# Interface changes in a minibinder designed against pyruvate synthase

Target, pyruvate synthase (possibly a single domain): MYEIIIYGRGGQGAKIGGEIIAKSALLEGKFIQAFPEYGPERRGAPTTAFVRISDKEIRIHEPIKKPDCVIVLDDSVLEQIQYKNCVGIVNTKNKKKIFKKTWCIDANKLSYDIFGRVIPNTVMMGGFVKATSKIKLDSLLSVIKNIFGRKYNKEITDKNIELVKRGFNEITEINSQQNN

Starting binder, 72 residues: MSEEVVREIMKMIRLSPKGKFTFNGKKNLTEEEREIAEKAISIVFADGFREYAEKHPDDEIVRYMLEKVKAQ

This is the structural model for those sequences.
């Protein structure tokens, strides 16, 4: 079983990220557990989403305490993340090792350059697929087409597909960069 | 979307009052079965299951999900 926590701000990014991952895993025939922020909303707290992916029945009812992967959509929340003994997928311009295994991309700059807006969510989903291989890129792209195609026009949908692909291709592991 | 297929997929779903969604289904879903499960996920991740249910009281999937919340 693979446990994921997504941290963000603004209330939209972490929930959308959780939905995308859950639907991608569902498309691949996985069993999933997905839920919004654990516990009551608190002032200044990050917005969170939680996803479990398994090849076997999920019977756990407990909160995720020690995730296998953390996705950080906004690096301003890093100080509020206590458990870092896992894979970290971090949106940051300050690329340094923060988690046991750390993958970084400046999704804010990348999304602004492509879209004219800072929209890191789909970039970070591409990065997640590259770093962990827990879902397939094709599954992720199919889900993005479905979610965004129902809500937005073709241009916006195609740009989000590009953001996913750029995230997948451009995210780097900090140790990987040090060893090259 | 057949009511029988909706009912069968809903048996594979657990949903808590706080919106914890669990799908312990089969690995080889038909397109119709997958679309039902995907819609349930979308509802869970909307602006809150209760707000979505209030806006869509006649939605078949919403009605089944409300029953699951009451049973738990």
């Amino acid at each position: 079983m693979y446990e994921i926590i997504i941290y963000g701000r603004g209330g939209q990014g972490a929930k959308i990220g959780g939905e995308i991952i859950a639907k991608s895993a569902l498309l691949e025939g996985k069993f999933i557990q997905a839920f919004p922020e654990y516990g009551p909303e608190r002032r200044g707290a990050p917005t969170t989403a939680f996803v479990r992916i398994s090849d076997k029945e999920i019977r756990i009812h407990e909160p995720i305490k020690k995730p296998d992967c953390v996705i950080v959509l906004d690096d301003s929340v890093l100080e509020q993340i206590q458990y870092k003994n896992c894979v970290g997928i971090v949106n940051t311009k300050n690329k340094k090792k923060i988690f046991k295994k750390t993958w970084c991309i400046d999704a804010n700059k990348l999304s602004y350059d492509i879209f004219g807006r800072v929209i890191p969510n789909t970039v970070m989903m591409g990065g997640f697929v590259k770093a962990t291989s827990k879902i397939k890129l094709d599954s992720l792209l199919s889900v993005i087409k479905n979610i965004f195609g129902r809500k937005y026009n073709k241009e916006i949908t195609d740009k989000n597909i590009e953001l996913v692909k750029r995230g997948f291709n451009e995210i780097t592991e900090i140790n990987s960069q040090q060893n090259n | 979307m057949s009511e029988e297929v909706v009912r069968e997929i809903m048996k594979m779903i657990r949903l808590s009052p706080k919106g914890k969604f669990t799908f312990n289904g089969k690995k080889n879903l038909t397109e119709e079965e997958r679309e039902i499960a995907e819609k349930a996920i979308s509802i869970v991740f909307a602006d809150g299951f209760r707000e979505y249910a209030e806006k869509h009281p006649d939605d078949e999937i919403v009605r089944y999900m409300l029953e699951k919340v009451k049973a738990q």

The site combined a helical face of the target, from Lys15 to Leu27, with a strand running through Phe31 to Phe35 and a loop bearing Glu57, Ile58 and His61. Binder residues 21 to 23 paired with that strand through backbone hydrogen bonds, while the flanking Lys20 and Asn24 reached the target loop. The binder's second helix laid Glu38, Ile41, Ser42 and Phe45 across the helical face.

All structures and binding effects described here were computed, not measured. Each variant was made from, and compared with, the current lead, initially the starting binder.

## R14S+G25W+I41E

R14S+G25W+I41E ranked far lower than the starting binder. The variant could not be placed reliably on the target, so its contacts were unknown. Binder Arg14 had hydrogen-bonded to target His61, and binder Ile41 had rested against target Ala22, Lys23 and Leu26. A carboxylate on that largely nonpolar patch was plausibly costly, although none of the changes was tested alone.

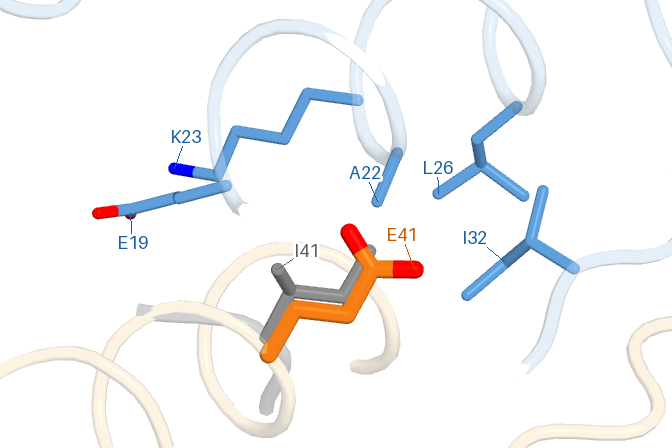
I41E beside target Glu19, Ala22, Lys23, Leu26 and Ile32, with the old side chain gray, the new one orange and target residues blue. The close-ups each come from a single predicted structure, whose polar contacts are dashed; the text counts only contacts that most of the models share.

## F23L

Computed binding went down with F23L. In the binder strand, Phe23 had contacted target Leu26 and Ile32 and shared a backbone hydrogen bond with the latter. Leucine only grazed the target strand, and that bond disappeared, suggesting that the larger aromatic side chain helped hold the paired strands in position.

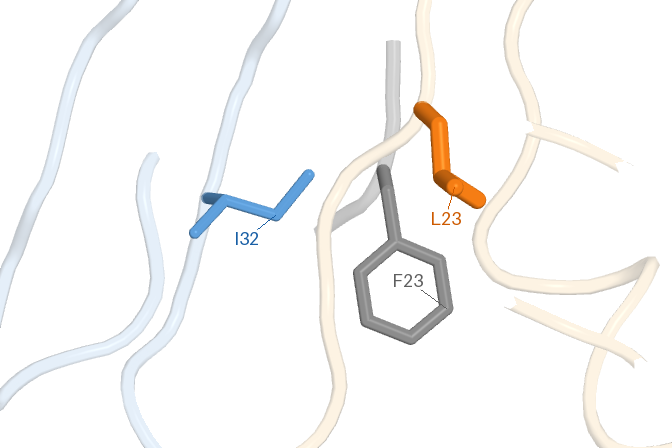
F23L near target Ile32, with the old binder overlaid on the new pose.

## G19F+G25W

G19F+G25W was predicted to diminish binding. Both changes replaced binder loop glycines. Phe19 made only marginal contact, whereas Trp25 reached target Leu26, which binder Phe23 no longer contacted. The tryptophan may have displaced a useful interaction, or the loops may have tolerated bulky residues poorly.

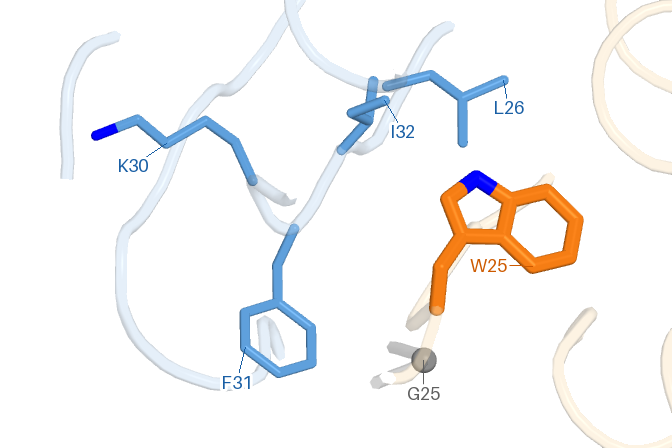
G25W with target Leu26, Lys30, Phe31 and Ile32.

## K20F+N24Y

K20F+N24Y gave a predicted loss. At either end of the binder strand, Lys20 and Asn24 had hydrogen-bonded to the backbone of target His61 and Ile58, respectively. Phe20 found no lasting partner and Tyr24 merely brushed the target loop, so the aromatic rings apparently offered little in exchange for these polar anchors.

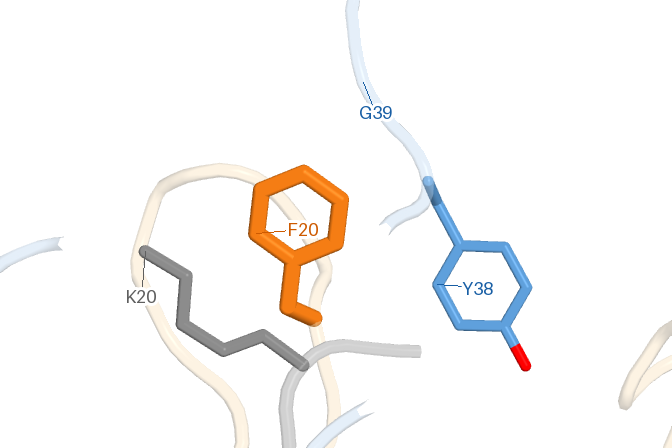
K20F near target Tyr38 and Gly39, with the old binder overlaid on the new pose.

## V5T+F21L+K26Y

V5T+F21L+K26Y ranked higher and became the current lead. Binder Leu21 kept the backbone hydrogen bond to target Ala34 but gave up the phenylalanine's contact with target Ile32, while neighboring binder Thr22 gained one with target Ile58. Binder position 5 stayed outside the interface, and Tyr26, like the lysine before it, only skimmed target Phe31. The strand may have settled more favorably, but the contacts did not reveal which change mattered.

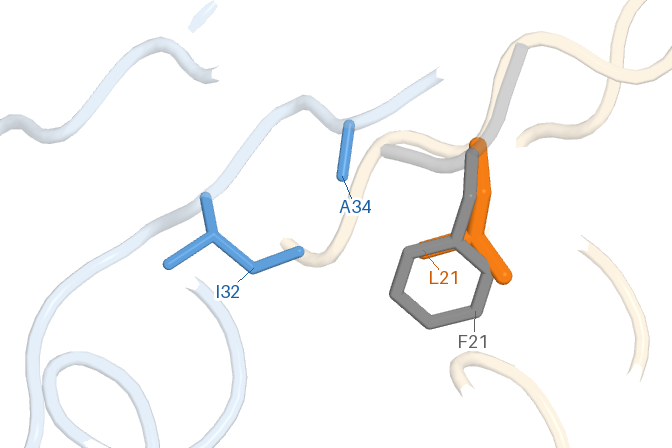
F21L with target Ile32 and Ala34.

## R14E+V44I+F45W

With R14E+V44I+F45W, computed binding went down sharply. Binder Glu14 lacked the arginine's hydrogen bond to target His61, and Ile44 lost the valine's faint contacts. Binder Trp45 covered much the same surface as phenylalanine, spanning the target's helix and strand, but no longer met target Gly18. A poorer fit of the larger ring and the charge reversal at position 14 were both possible causes.

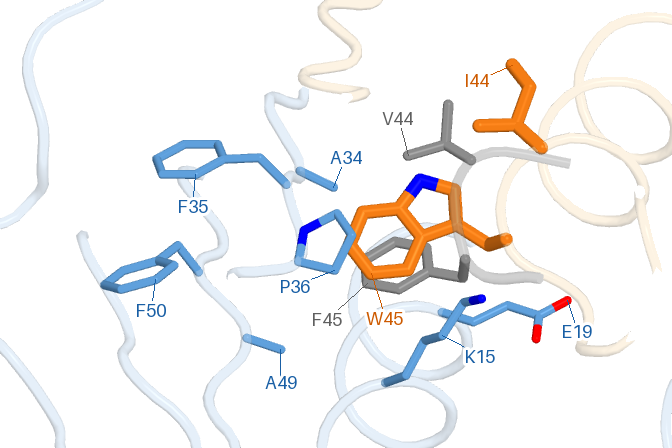
F45W and V44I with target Lys15, Glu19, Ala34, Phe35, Pro36, Ala49 and Phe50.

## G25P

G25P was predicted to boost binding and was carried forward. Where glycine had hardly reached target Phe31, proline sat against it. Binder Asn24 also gained contact with that residue, and binder Arg34 and Ile41 met target Leu26. Proline restricts the backbone and offers a nonpolar ring suited to aromatic neighbors, so it probably both shaped the loop and added contact surface.

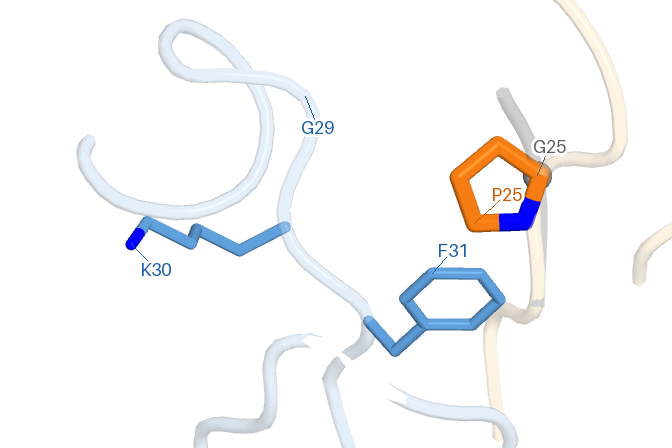
G25P with target Gly29, Lys30 and Phe31.

## N24Q

N24Q was expected to hurt binding. Binder Gln24 preserved the asparagine's contacts with target Phe31 and Glu57 and its hydrogen bond to the backbone of target Ile58. However, binder Thr22 lost contact with Ile58, perhaps because the extra methylene altered the spacing between binder strand and target loop.

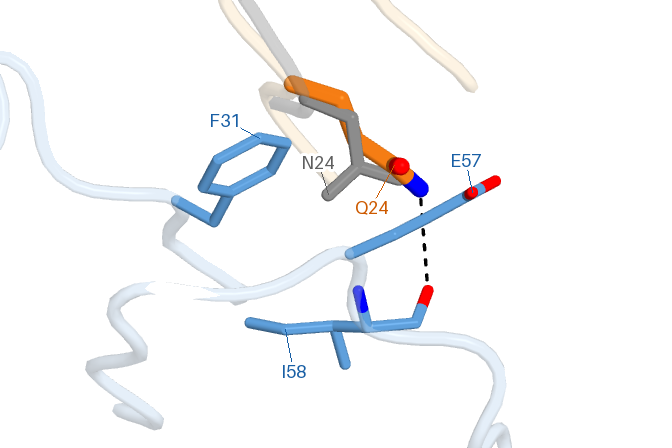
N24Q with target Phe31, Glu57 and Ile58.

## P25V

P25V produced a large predicted loss. Valine made only glancing contact with target Lys30 and Phe31, while binder Thr22 and Ile41 parted from target Ile58 and Leu26, respectively. Since valine is nonpolar and close to proline in size, the advantage of proline probably lay in its ring geometry and backbone constraint.

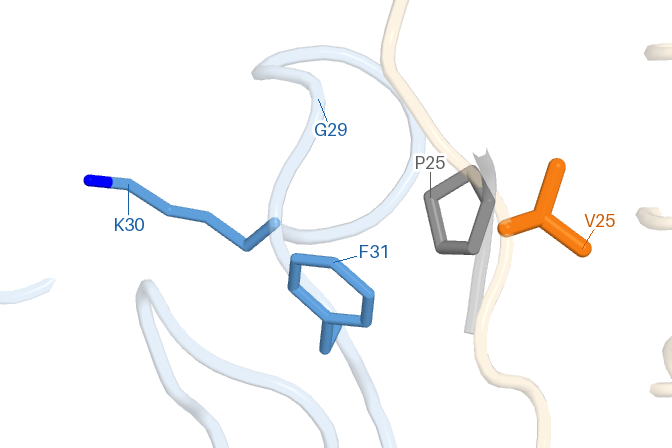
P25V with target Gly29, Lys30 and Phe31.

## S16T+N24Q

S16T+N24Q ranked lower than the current lead. Neither serine nor threonine at binder loop position 16 engaged the target persistently. Gln24 again kept the asparagine's partners while binder Thr22 lost target Ile58, mirroring N24Q alone and pointing to glutamine as the likely cause.

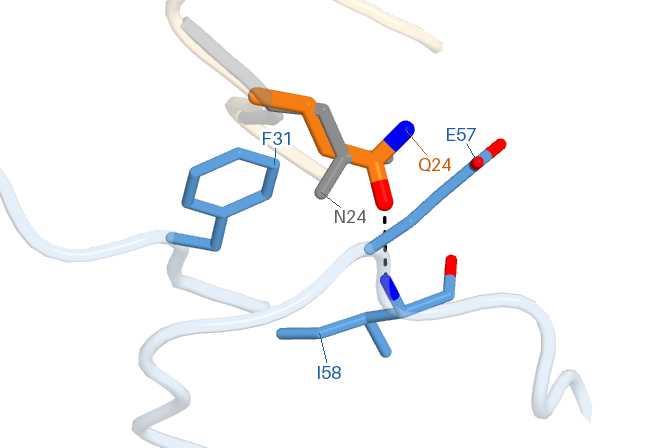
N24Q in the S16T+N24Q variant, with target Phe31, Glu57 and Ile58.

## A37L

A37L left computed binding essentially unchanged and was not retained. From the binder's second helix, leucine made fuller contact with target Leu26 than alanine had, but binder Ile41 lost both that residue and target Ala22. The two side chains seemed to compete for one nonpolar patch.

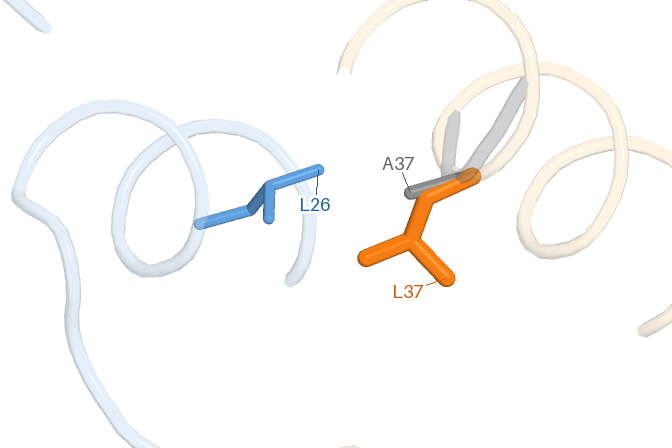
A37L with target Leu26.

## P25K+E38I

P25K+E38I was predicted to diminish binding greatly. Binder Lys25 kept little of the proline's contact with target Phe31, and binder Thr22 separated from target Ile58. Binder Ile38 retained target Lys23 and added Leu27, and binder Asp47 formed a salt bridge with target Lys15, but these gains did not compensate. Proline removal was a likely contributor, given P25V, though the effect of E38I was not isolated.

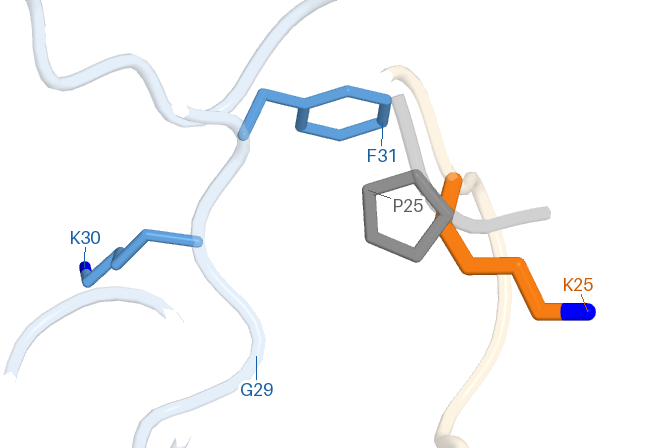
P25K with target Gly29, Lys30 and Phe31.

## R14K+P57G

Computed binding went up with R14K+P57G, which became the current lead. Binder Arg14 had by then been only loosely touching target His61, and neither Lys14 nor either residue at position 57 held a persistent contact. Elsewhere, binder Pro17 met target His61, binder Arg50 met target Tyr38, and binder Asp47 formed a salt bridge with target Lys15. The benefit appeared indirect and could not be assigned to either loop change.

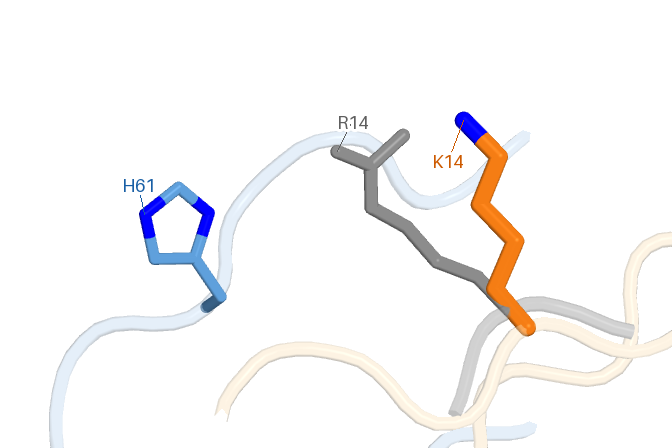
R14K with target His61.

## K20L

K20L ranked far lower. Leucine lay against target Gln33 and Phe35, but the lysine's hydrogen bond to the backbone of target His61 was gone. Binder Pro17 and Arg50 also lost their contacts with target His61 and Tyr38. Lysine probably suited this position because it offers both an aliphatic stem and a hydrogen-bonding amine, the latter missing from leucine and phenylalanine alike.

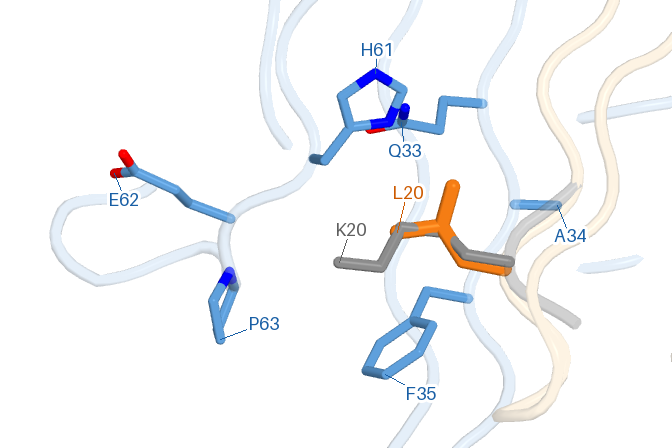
K20L with target Gln33, Ala34, Phe35, His61, Glu62 and Pro63.

## L21F+P25M+E35S

L21F+P25M+E35S was expected to hurt binding severely. Binder Met25 contacted target Leu26 and formed a backbone hydrogen bond with target Ile32, while binder positions 20, 21 and 22 lost their hydrogen bonds to target His61, Ala34 and Gln33, respectively. This pattern suggested that the strand pairing had slipped out of register. Binder Ser35 lost only the glutamate's faint contact with target Arg150.

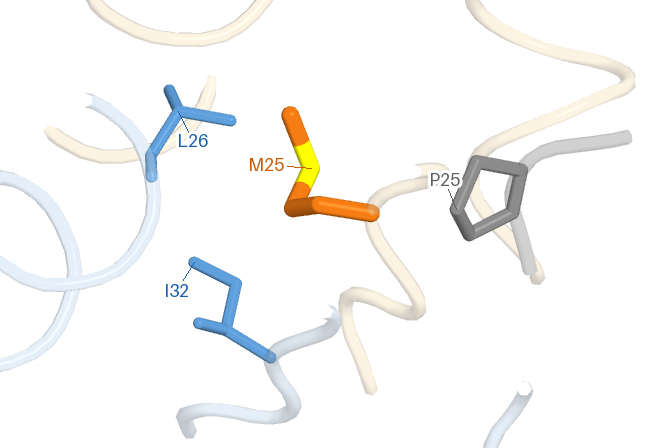
P25M near target Leu26 and Ile32, with the old binder overlaid on the new pose.

## P17N+E35Q+S42A

A large predicted loss followed P17N+E35Q+S42A. Binder Ser42 had hydrogen-bonded to target Glu19 and Lys23, and alanine, lacking the hydroxyl, kept neither bond. Binder Asn17 lost the proline's contact with target His61, and Gln35 lost a marginal one with target Arg150. The missing hydrogen bonds were a plausible cause, but the loop change may also have contributed.

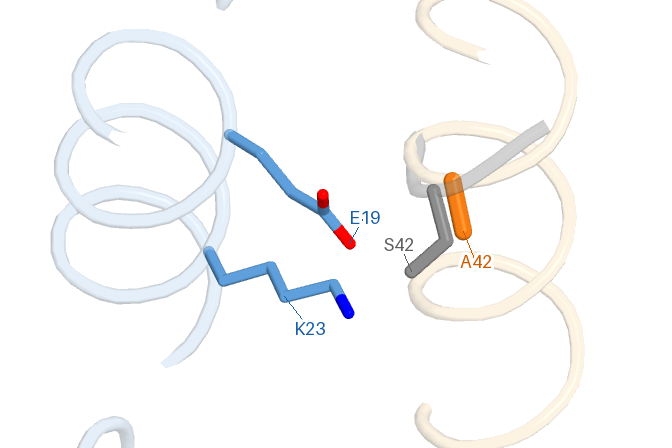
S42A with target Glu19 and Lys23.

## The final design and what the predictions favored

The best design carried V5T+R14K+F21L+G25P+K26Y+P57G. It ranked far higher than the starting binder, and its interface was predicted with confidence.

Final binder: MSEETVREIMKMIKLSPKGKLTFNPYKNLTEEEREIAEKAISIVFADGFREYAEKHGDDEIVRYMLEKVKAQ

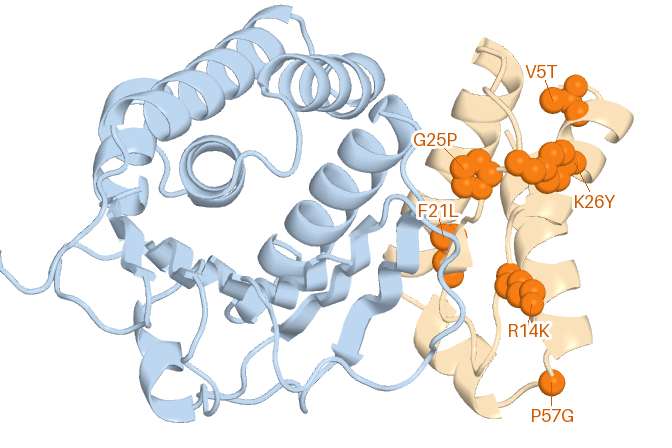
The final complex, with the target pale blue, the binder pale orange and side chains that differ from the start as orange spheres.

The predictions favored a binder strand paired with target Ile32 and Ala34 through the backbones of Phe23 and Leu21, with binder Thr22 hydrogen-bonding to target Gln33. Single changes gave the clearest side-chain preferences: lysine over leucine at binder position 20, facing the target His61 backbone; phenylalanine over leucine at 23, against target Leu26 and Ile32; asparagine over glutamine at 24, beside target Ile58; and proline over glycine or valine at 25, against target Phe31.

On the binder's second helix, the favored design had nonpolar Ile41 over target Ala22 and Leu26, the small polar Ser42 between target Glu19 and Lys23, and aromatic Phe45 bridging the target's helix and strand. These positions were changed only in combinations, so their individual importance was less certain. Binder Pro17, Asp47 and Arg50 extended the interface to target His61, Lys15 and Tyr38, respectively.

The predictions disfavored exchanging hydrogen-bonding side chains for nonpolar ones at the binder's polar anchors, and replacing Pro25. More tentatively, they disfavored bulky aromatics in the loops flanking the binder strand, a charge at position 41 and a larger ring at 45. New contacts generally brought no predicted gain when they came at the expense of the interactions holding the strand and helix in place.